Tuning a minibinder against the antitoxin RelB

The target is the addiction module antitoxin RelB from the Parcubacteria group, possibly a single domain of it. The binder is a helical protein of 85 residues.

Target sequence: MFEITYHKKIVDDISIISSSHKNAIKKAIEEKLTNSPDFFGKPLQFSLAGLRSLRVGDYRIIFQLKKKEVFIILIAHRSVVYTLVNKRI

Starting binder: NMTLEEVLEKIKTMSEDEKNALRKIAKKYYKAALKLARKTDDKKELKKYRNILNAVEMIAAQLDDKDLDVAADDAVSEVRKKLKQ

A model of the two together, with the target as the first chain:
Amino acid sequence: MFEITYHKKIVDDISIISSSHKNAIKKAIEEKLTNSPDFFGKPLQFSLAGLRSLRVGDYRIIFQLKKKEVFIILIAHRSVVYTLVNKRI
Amino acid sequence: NMTLEEVLEKIKTMSEDEKNALRKIAKKYYKAALKLARKTDDKKELKKYRNILNAVEMIAAQLDDKDLDVAADDAVSEVRKKLKQ
């Protein structure tokens, strides 16, 4: 089982997301990333190597997988997520 | 020769015609890579096709092409399952 920790700016990320989408994102983190983050989180490549992405509808959860820890870096709409993560890392 | 990161950045300033051309190219790569991934069990080839499909997913996401994004993401999952056999 993995501990979930959050980047300090995640509160800002989710503040603009509807309650229904927030609930879906929360459930995906709790159900998929707590138990099997290596299976559900797809490795990213190139400048984003070492990070993983989980799809929840039109949103993406970008995280770093460490020993028994999932560090959530960014939650954003798919159309902007890969640009925004470059600026946050 | 542009890296994937350079392509993603350039999308920000592409015209709609340029974006449409890129969507067509990305869709061709999606179809070819998935077809080839389904025909092989060689793990080295599967990793190559997974990487291509992953790049297509990232490009489709940046282009806000929902249908191709979802299709490429599902294809990446299919190839990853095959790699774990």

The site on the target includes a loop running from K42 through F46 to L48, strand residues R55 and R60, a loop carrying R78 and S79, and a helix bearing Y82, T83, N86 and K87. Every structure and outcome here comes from a model's predictions, with nothing measured in the lab. Each candidate is made from the current lead, initially the starting binder, and compared with it. Residues belong to the binder unless marked as the target's.

Q: What happens with E5->Q + D64->N?

A: The candidate ranks about level with the start, which stays the lead. In helix 1, E5 hydrogen-bonds to target S47, whereas Q5 bonds to target N86. Loop residue 64 trades its salt bridge with target R78 for a hydrogen bond. Both amides remain polar partners, which may explain why losing the charges changes little.

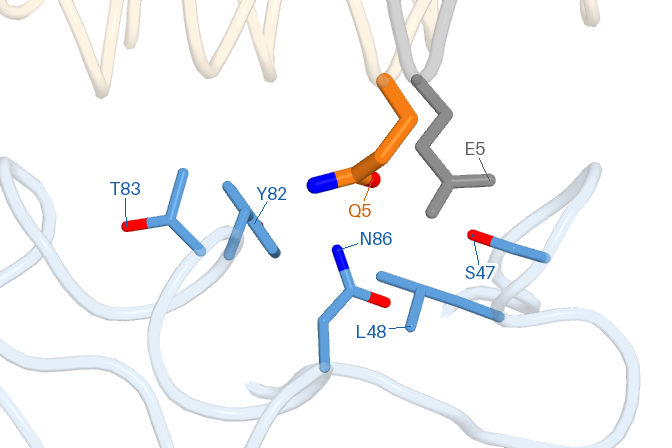
E5->Q near target S47 and N86, with the old side chain gray, the new one orange and target residues blue. In every panel, a dashed line is a polar contact in that particular model; the text counts only contacts that most of the models share.

Q: How does E5->Q + N51->D + D64->N + D65->Q fare?

A: It ranks higher and becomes the current lead. Q5 and N64 now only graze the target, and Q65 gives up a faint contact with target R78. In helix 3, D51 still rests against target Q45 but loses the backbone hydrogen bond. Meanwhile L4, L8 and A55 gain contacts with target L48, Y82 and Q45, respectively. Since the swaps at 5 and 64 were neutral as a pair, adding those at 51 and 65 seems to matter, perhaps by changing how the helices settle.

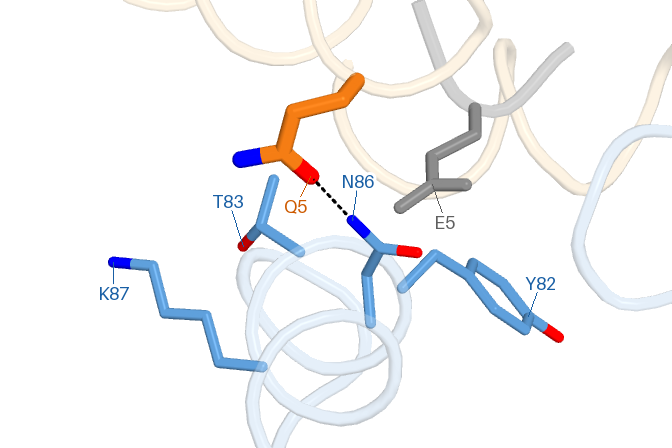
E5->Q near target Y82, T83 and N86, with the old binder laid onto the new pose.

Q: What about L4->K + A61->V?

A: The candidate is far less likely to bind, by the model, which cannot place it reliably. In the lead, L4 lies against target F46 and L48, and A61 in helix 3 sits against target Y82. Lysine may suit that greasy patch poorly, or branched valine may crowd the tyrosine.

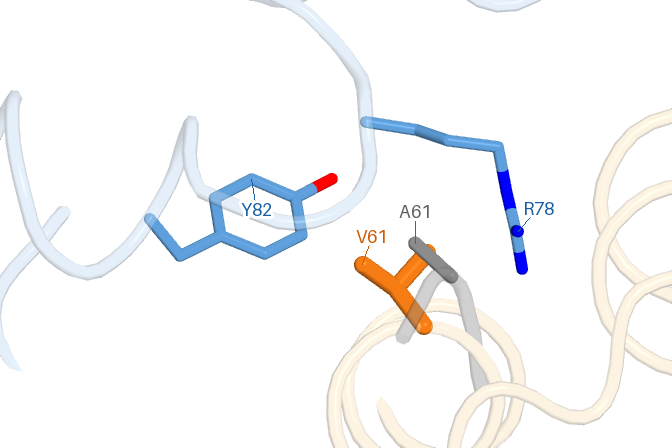
A61->V beside target R78 and Y82.

Q: Where does N54->Q + E57->D, in helix 3, leave the design?

A: Predicted affinity falls, so the lead stands. N54 hydrogen-bonds to the backbone of target P43, while Q54 bonds to target Y82. E57 forms salt bridges with target K42 and R60, but D57 only brushes R60. Aspartate is one carbon shorter, so lost reach is a plausible cause, though both swaps alter contacts.

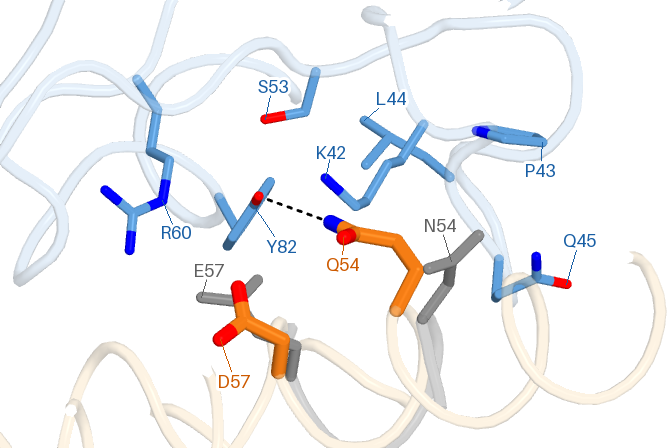
N54->Q + E57->D among target K42, P43, R60 and Y82.

Q: What does K12->L + M58->V + A61->W + N64->Y do?

A: It ranks much lower, with no trustworthy placement, and is dropped. K12 and N64 hardly meet the target in the lead, but M58 in helix 3 nestles among target L44, Q45, F46, L48 and Y82. Valine may fail to fill that space, and tryptophan at 61 may be too bulky beside target Y82.

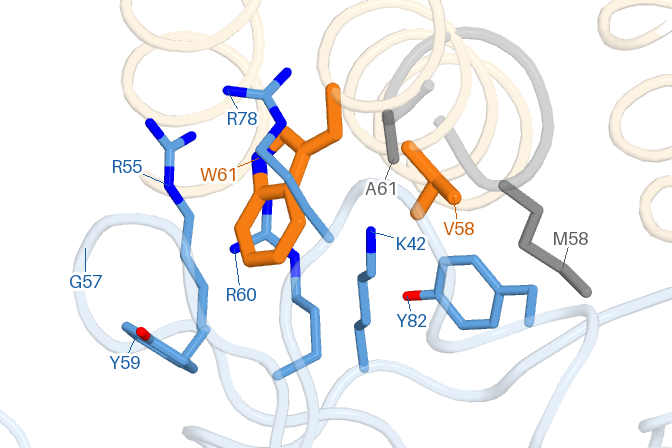
A61->W + M58->V near target R60, R78 and Y82, laid onto the earlier pose.

Q: How about N54->Q + V76->D?

A: Predicted affinity rises sharply, and this becomes the current lead. Q54 keeps the hydrogen bond to the backbone of target P43, adds one to the backbone of target Q45, and lies along target L44. In helix 4, V76 has no lasting contact, whereas D76 forms a salt bridge with target K42. Longer reach and a matching charge could both help. Q54 also appeared in a lower-ranked candidate, so its value may depend on its companions.

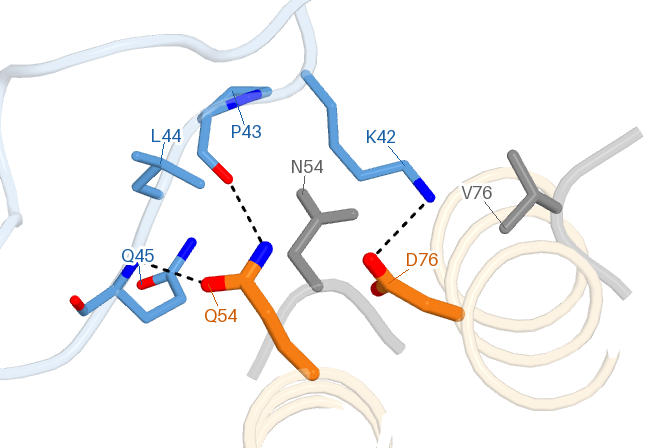
N54->Q + V76->D beside target K42, P43, L44 and Q45.

Q: What comes of Q5->K + E9->L, in helix 1?

A: The pair is computed to be strongly unfavorable and is discarded. Q5 hydrogen-bonds to target N86 and the backbone of target Y82, while K5 touches N86 without either bond. L9 contacts target T83 as E9 does. The missing bonds may be the cost, along with a more positive helix near target K87.

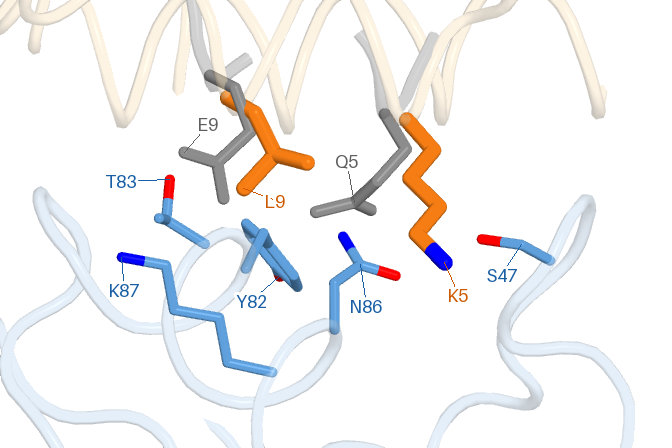
Q5->K + E9->L facing target Y82, T83, N86 and K87.

Q: How does the model judge D73->Q + R80->H, in helix 4?

A: The candidate ranks far below the lead. D73 makes salt bridges with target K42 and R55, which neutral Q73 replaces with a hydrogen bond to R55. H80 touches target P43 but loses the arginine's hydrogen bond to that backbone. Both charge pairing and reach probably suffer.

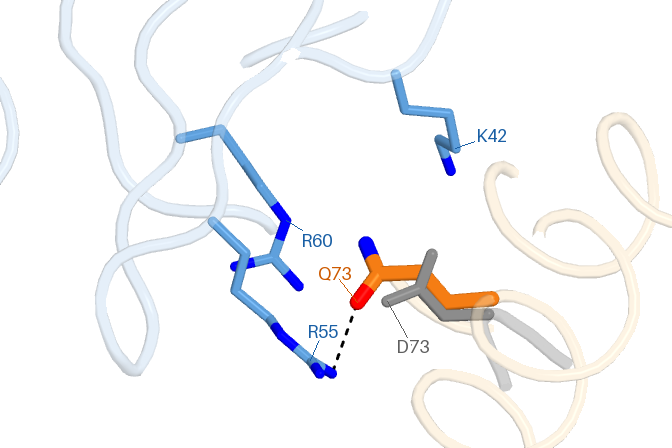
D73->Q beside target K42, R55 and R60.

Q: And K66->Q + D76->S, in the same helix?

A: Binding becomes much less likely, by the model, and the lead holds. Q66 stays against target R78 but loses the salt bridge to target D58. S76 scarcely reaches target K42, and the hydrogen bonds from D73 and S77 to that lysine vanish too. This fits a role for D76 in holding the lysine, although the swap at 66 may contribute.

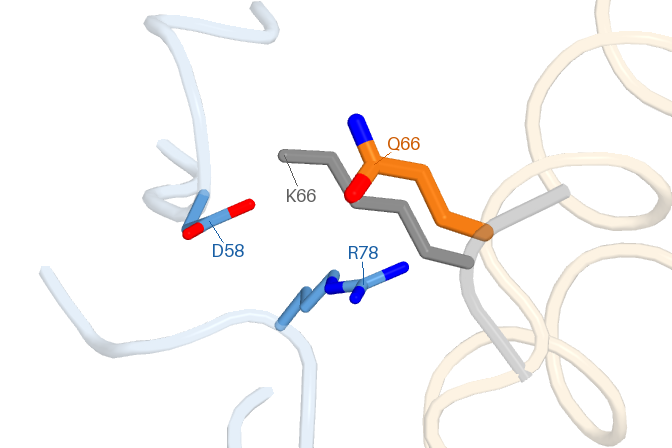
K66->Q near target D58 and R78.

Q: What is the effect of Q5->R + L8->I?

A: Predicted affinity drops steeply, so neither swap is kept. I8 sits more firmly against target Y82 than L8, but R5 loses the glutamine's hydrogen bonds, and E9 and K12 leave target T83. As with lysine, a positive side chain at 5 seems a poor substitute for an amide that both donates and accepts hydrogen bonds.

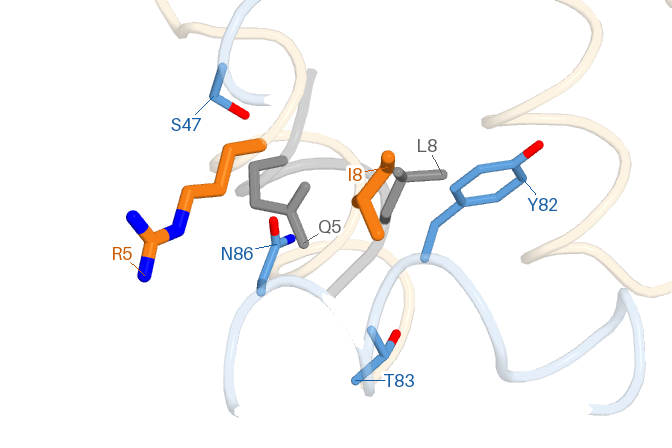
Q5->R + L8->I near target Y82, T83 and N86.

Q: What follows from T3->S + Q5->E + Q62->E + D69->A?

A: This ranks far lower, and the model finds no dependable pose. In the lead, T3 is clear of the target and Q62 only skims it. D69 in helix 4, however, pairs with target R55, R60 and R78, which alanine cannot do. That loss is a likely culprit, though the swaps are not separated. Glutamate at 5 was tolerated in the starting binder.

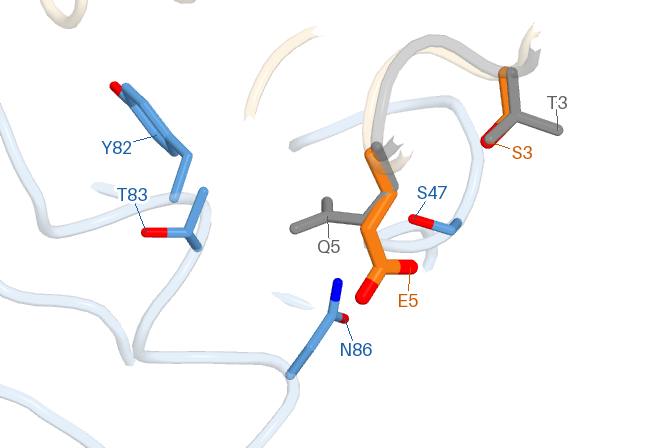
Q5->E + T3->S with target S47, Y82 and N86, laid onto the earlier pose.

Q: How does E9->R + Q62->M turn out?

A: The model computes it to be very unfavorable, and it is set aside. R9 loses the glutamate's contact with target T83, while M62, in helix 3, settles against target S79. Farther off, E57 and D69 lose their salt bridges to target R55. An arginine may be unwelcome near target K87, but the local contacts do not explain those distant losses.

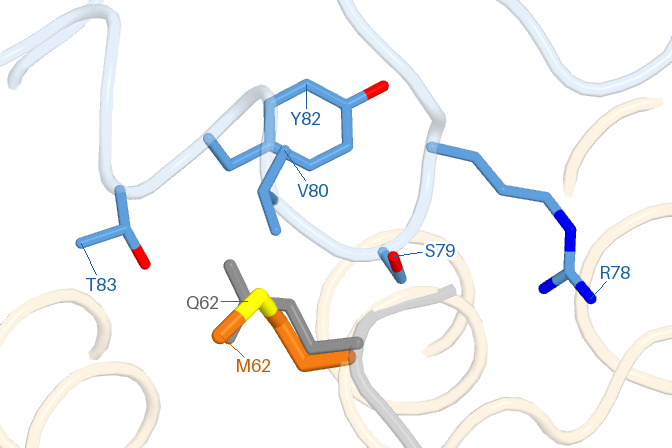
Q62->M near target R78, S79 and T83.

Q: What about E9->K + Q54->D + A55->Q + Q62->E?

A: The candidate is much less likely to bind, by the model, and its position on the target is uncertain. E9 and Q62 face target T83 in the lead, Q54 grips the backbone of target P43 and Q45, and A55 rests on target F46. Aspartate cannot donate hydrogen bonds as glutamine does, and a larger residue at 55 may crowd the ring. Any of the swaps could be responsible.

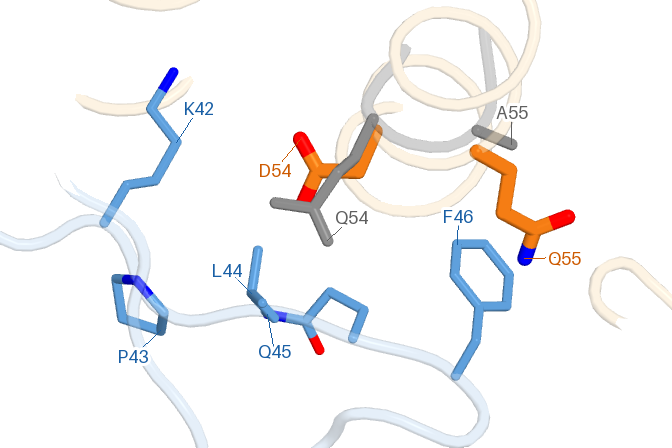
Q54->D + A55->Q along target P43, Q45 and F46, laid onto the earlier pose.

Q: What happens with N20->K + V70->D?

A: It ranks higher and takes over as the current lead. Position 20, in helix 2, makes no lasting target contact either way. In helix 4, V70 only grazes target R55, whereas D70 forms a salt bridge with it, making this the likelier source of the gain. K66 loses its salt bridge to target D58, so that pairing appears dispensable here.

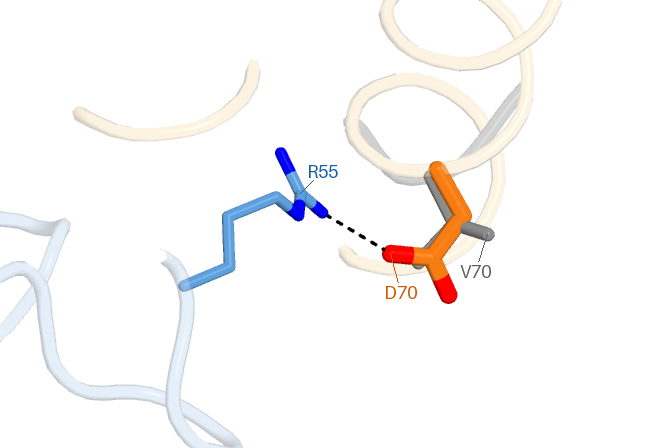
V70->D beside target R55.

Q: How does Q62->D + N64->Q compare?

A: Predicted affinity falls heavily, no reliable pose emerges, and the lead is unchanged. There, Q62 hydrogen-bonds to the backbone of target S79, and N64 to target R78. A shorter acid at 62 and a longer amide at 64 may each miss these partners.

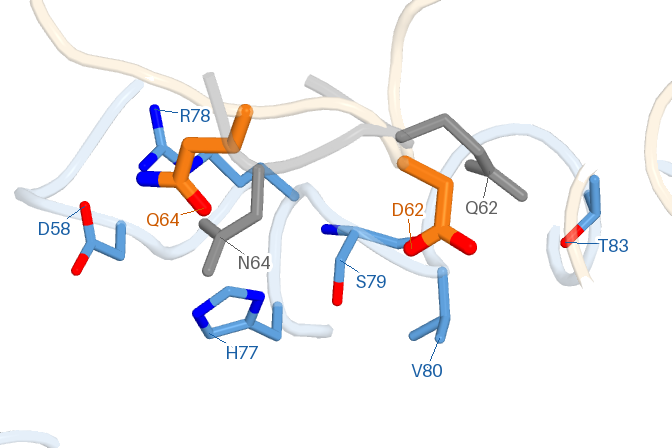
N64->Q + Q62->D near target R78 and S79, laid onto the earlier pose.

Q: What does Q62->K + D69->L + S77->D + R80->D bring?

A: It ranks much lower, with a shifted pose, and is dropped. K62 loses the bond to target S79, and L69 touches that serine instead of pairing with the target's arginines. D77 turns a hydrogen bond to target K42 into salt bridges with target K42 and R55, while D80 loses the bond to target P43. Q5 and E9 also lose contacts. Acids farther along helix 4 apparently cannot offset these losses.

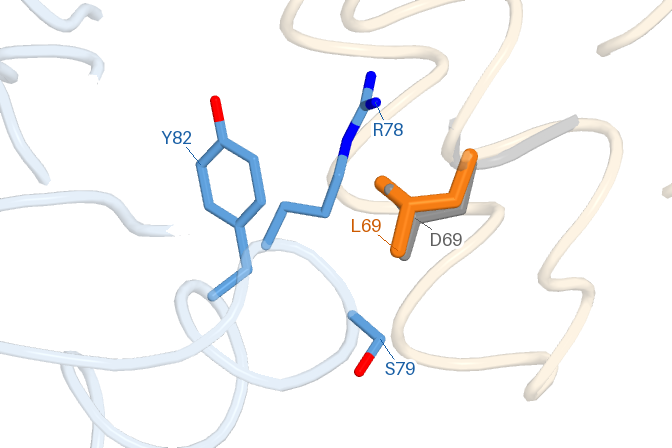
D69->L near target R78, S79 and Y82, with the old binder laid onto the new pose.

Q: What results from L4->R + Q54->L + M58->F + D70->R?

A: The set is computed to be highly unfavorable, with no credible placement, so the lead stays. Arginine at 4 would put a charge against target F46, and at 70 would face like-charged target R55. Leucine cannot make Q54's hydrogen bonds, and rigid phenylalanine may fit against target Y82 less well than M58. Their separate effects are unknown.

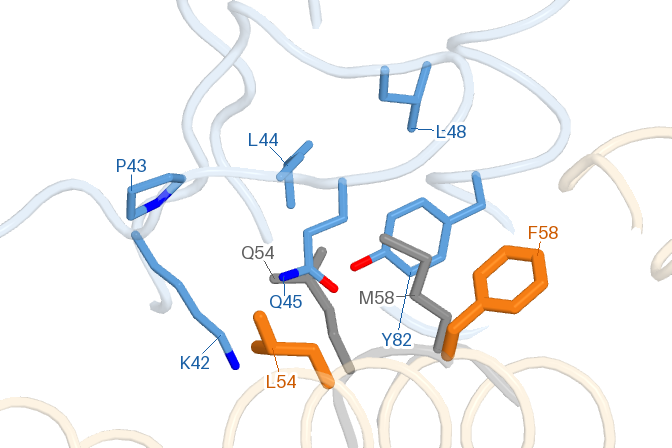
Q54->L + M58->F near target P43, L44, Q45 and Y82.

The best design overall carries E5->Q + N20->K + N51->D + N54->Q + D64->N + D65->Q + V70->D + V76->D. It ranks far above the start, and its interface is predicted with confidence.

Final binder: NMTLQEVLEKIKTMSEDEKKALRKIAKKYYKAALKLARKTDDKKELKKYRDILQAVEMIAAQLNQKDLDDAADDADSEVRKKLKQ

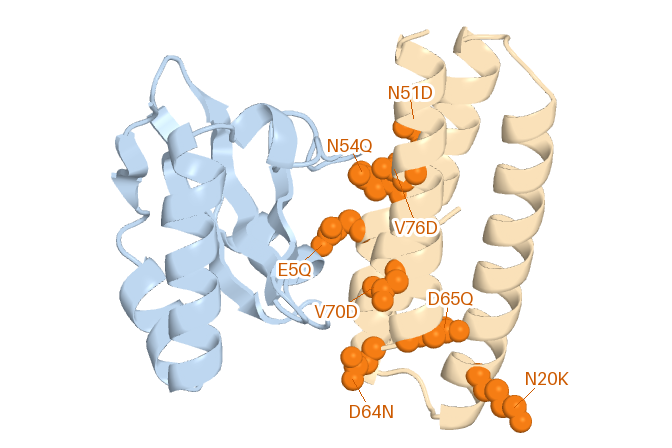
The whole final complex, with the target pale blue, the binder pale orange and side chains that differ from the start as orange spheres.

The predictions favor an acidic face against target K42, R55, R60 and R78, supplied by D69, D70, D73, D76 and the longer E57. They favor amides for hydrogen bonding: Q54 to the backbone of target P43 and Q45, Q5 to target N86, Q62 to the backbone of target S79, and N64 to target R78. R80 adds a long reach to the backbone of target P43. Around target F46 and Y82, they favor hydrophobic L4, flexible M58 and small A55 and A61.

Most swaps came in groups, so the cautions are inferences. The predictions argue against removing or shortening those acids, placing positive charges at 4, 5 or 9, enlarging the alanines, and replacing Q62.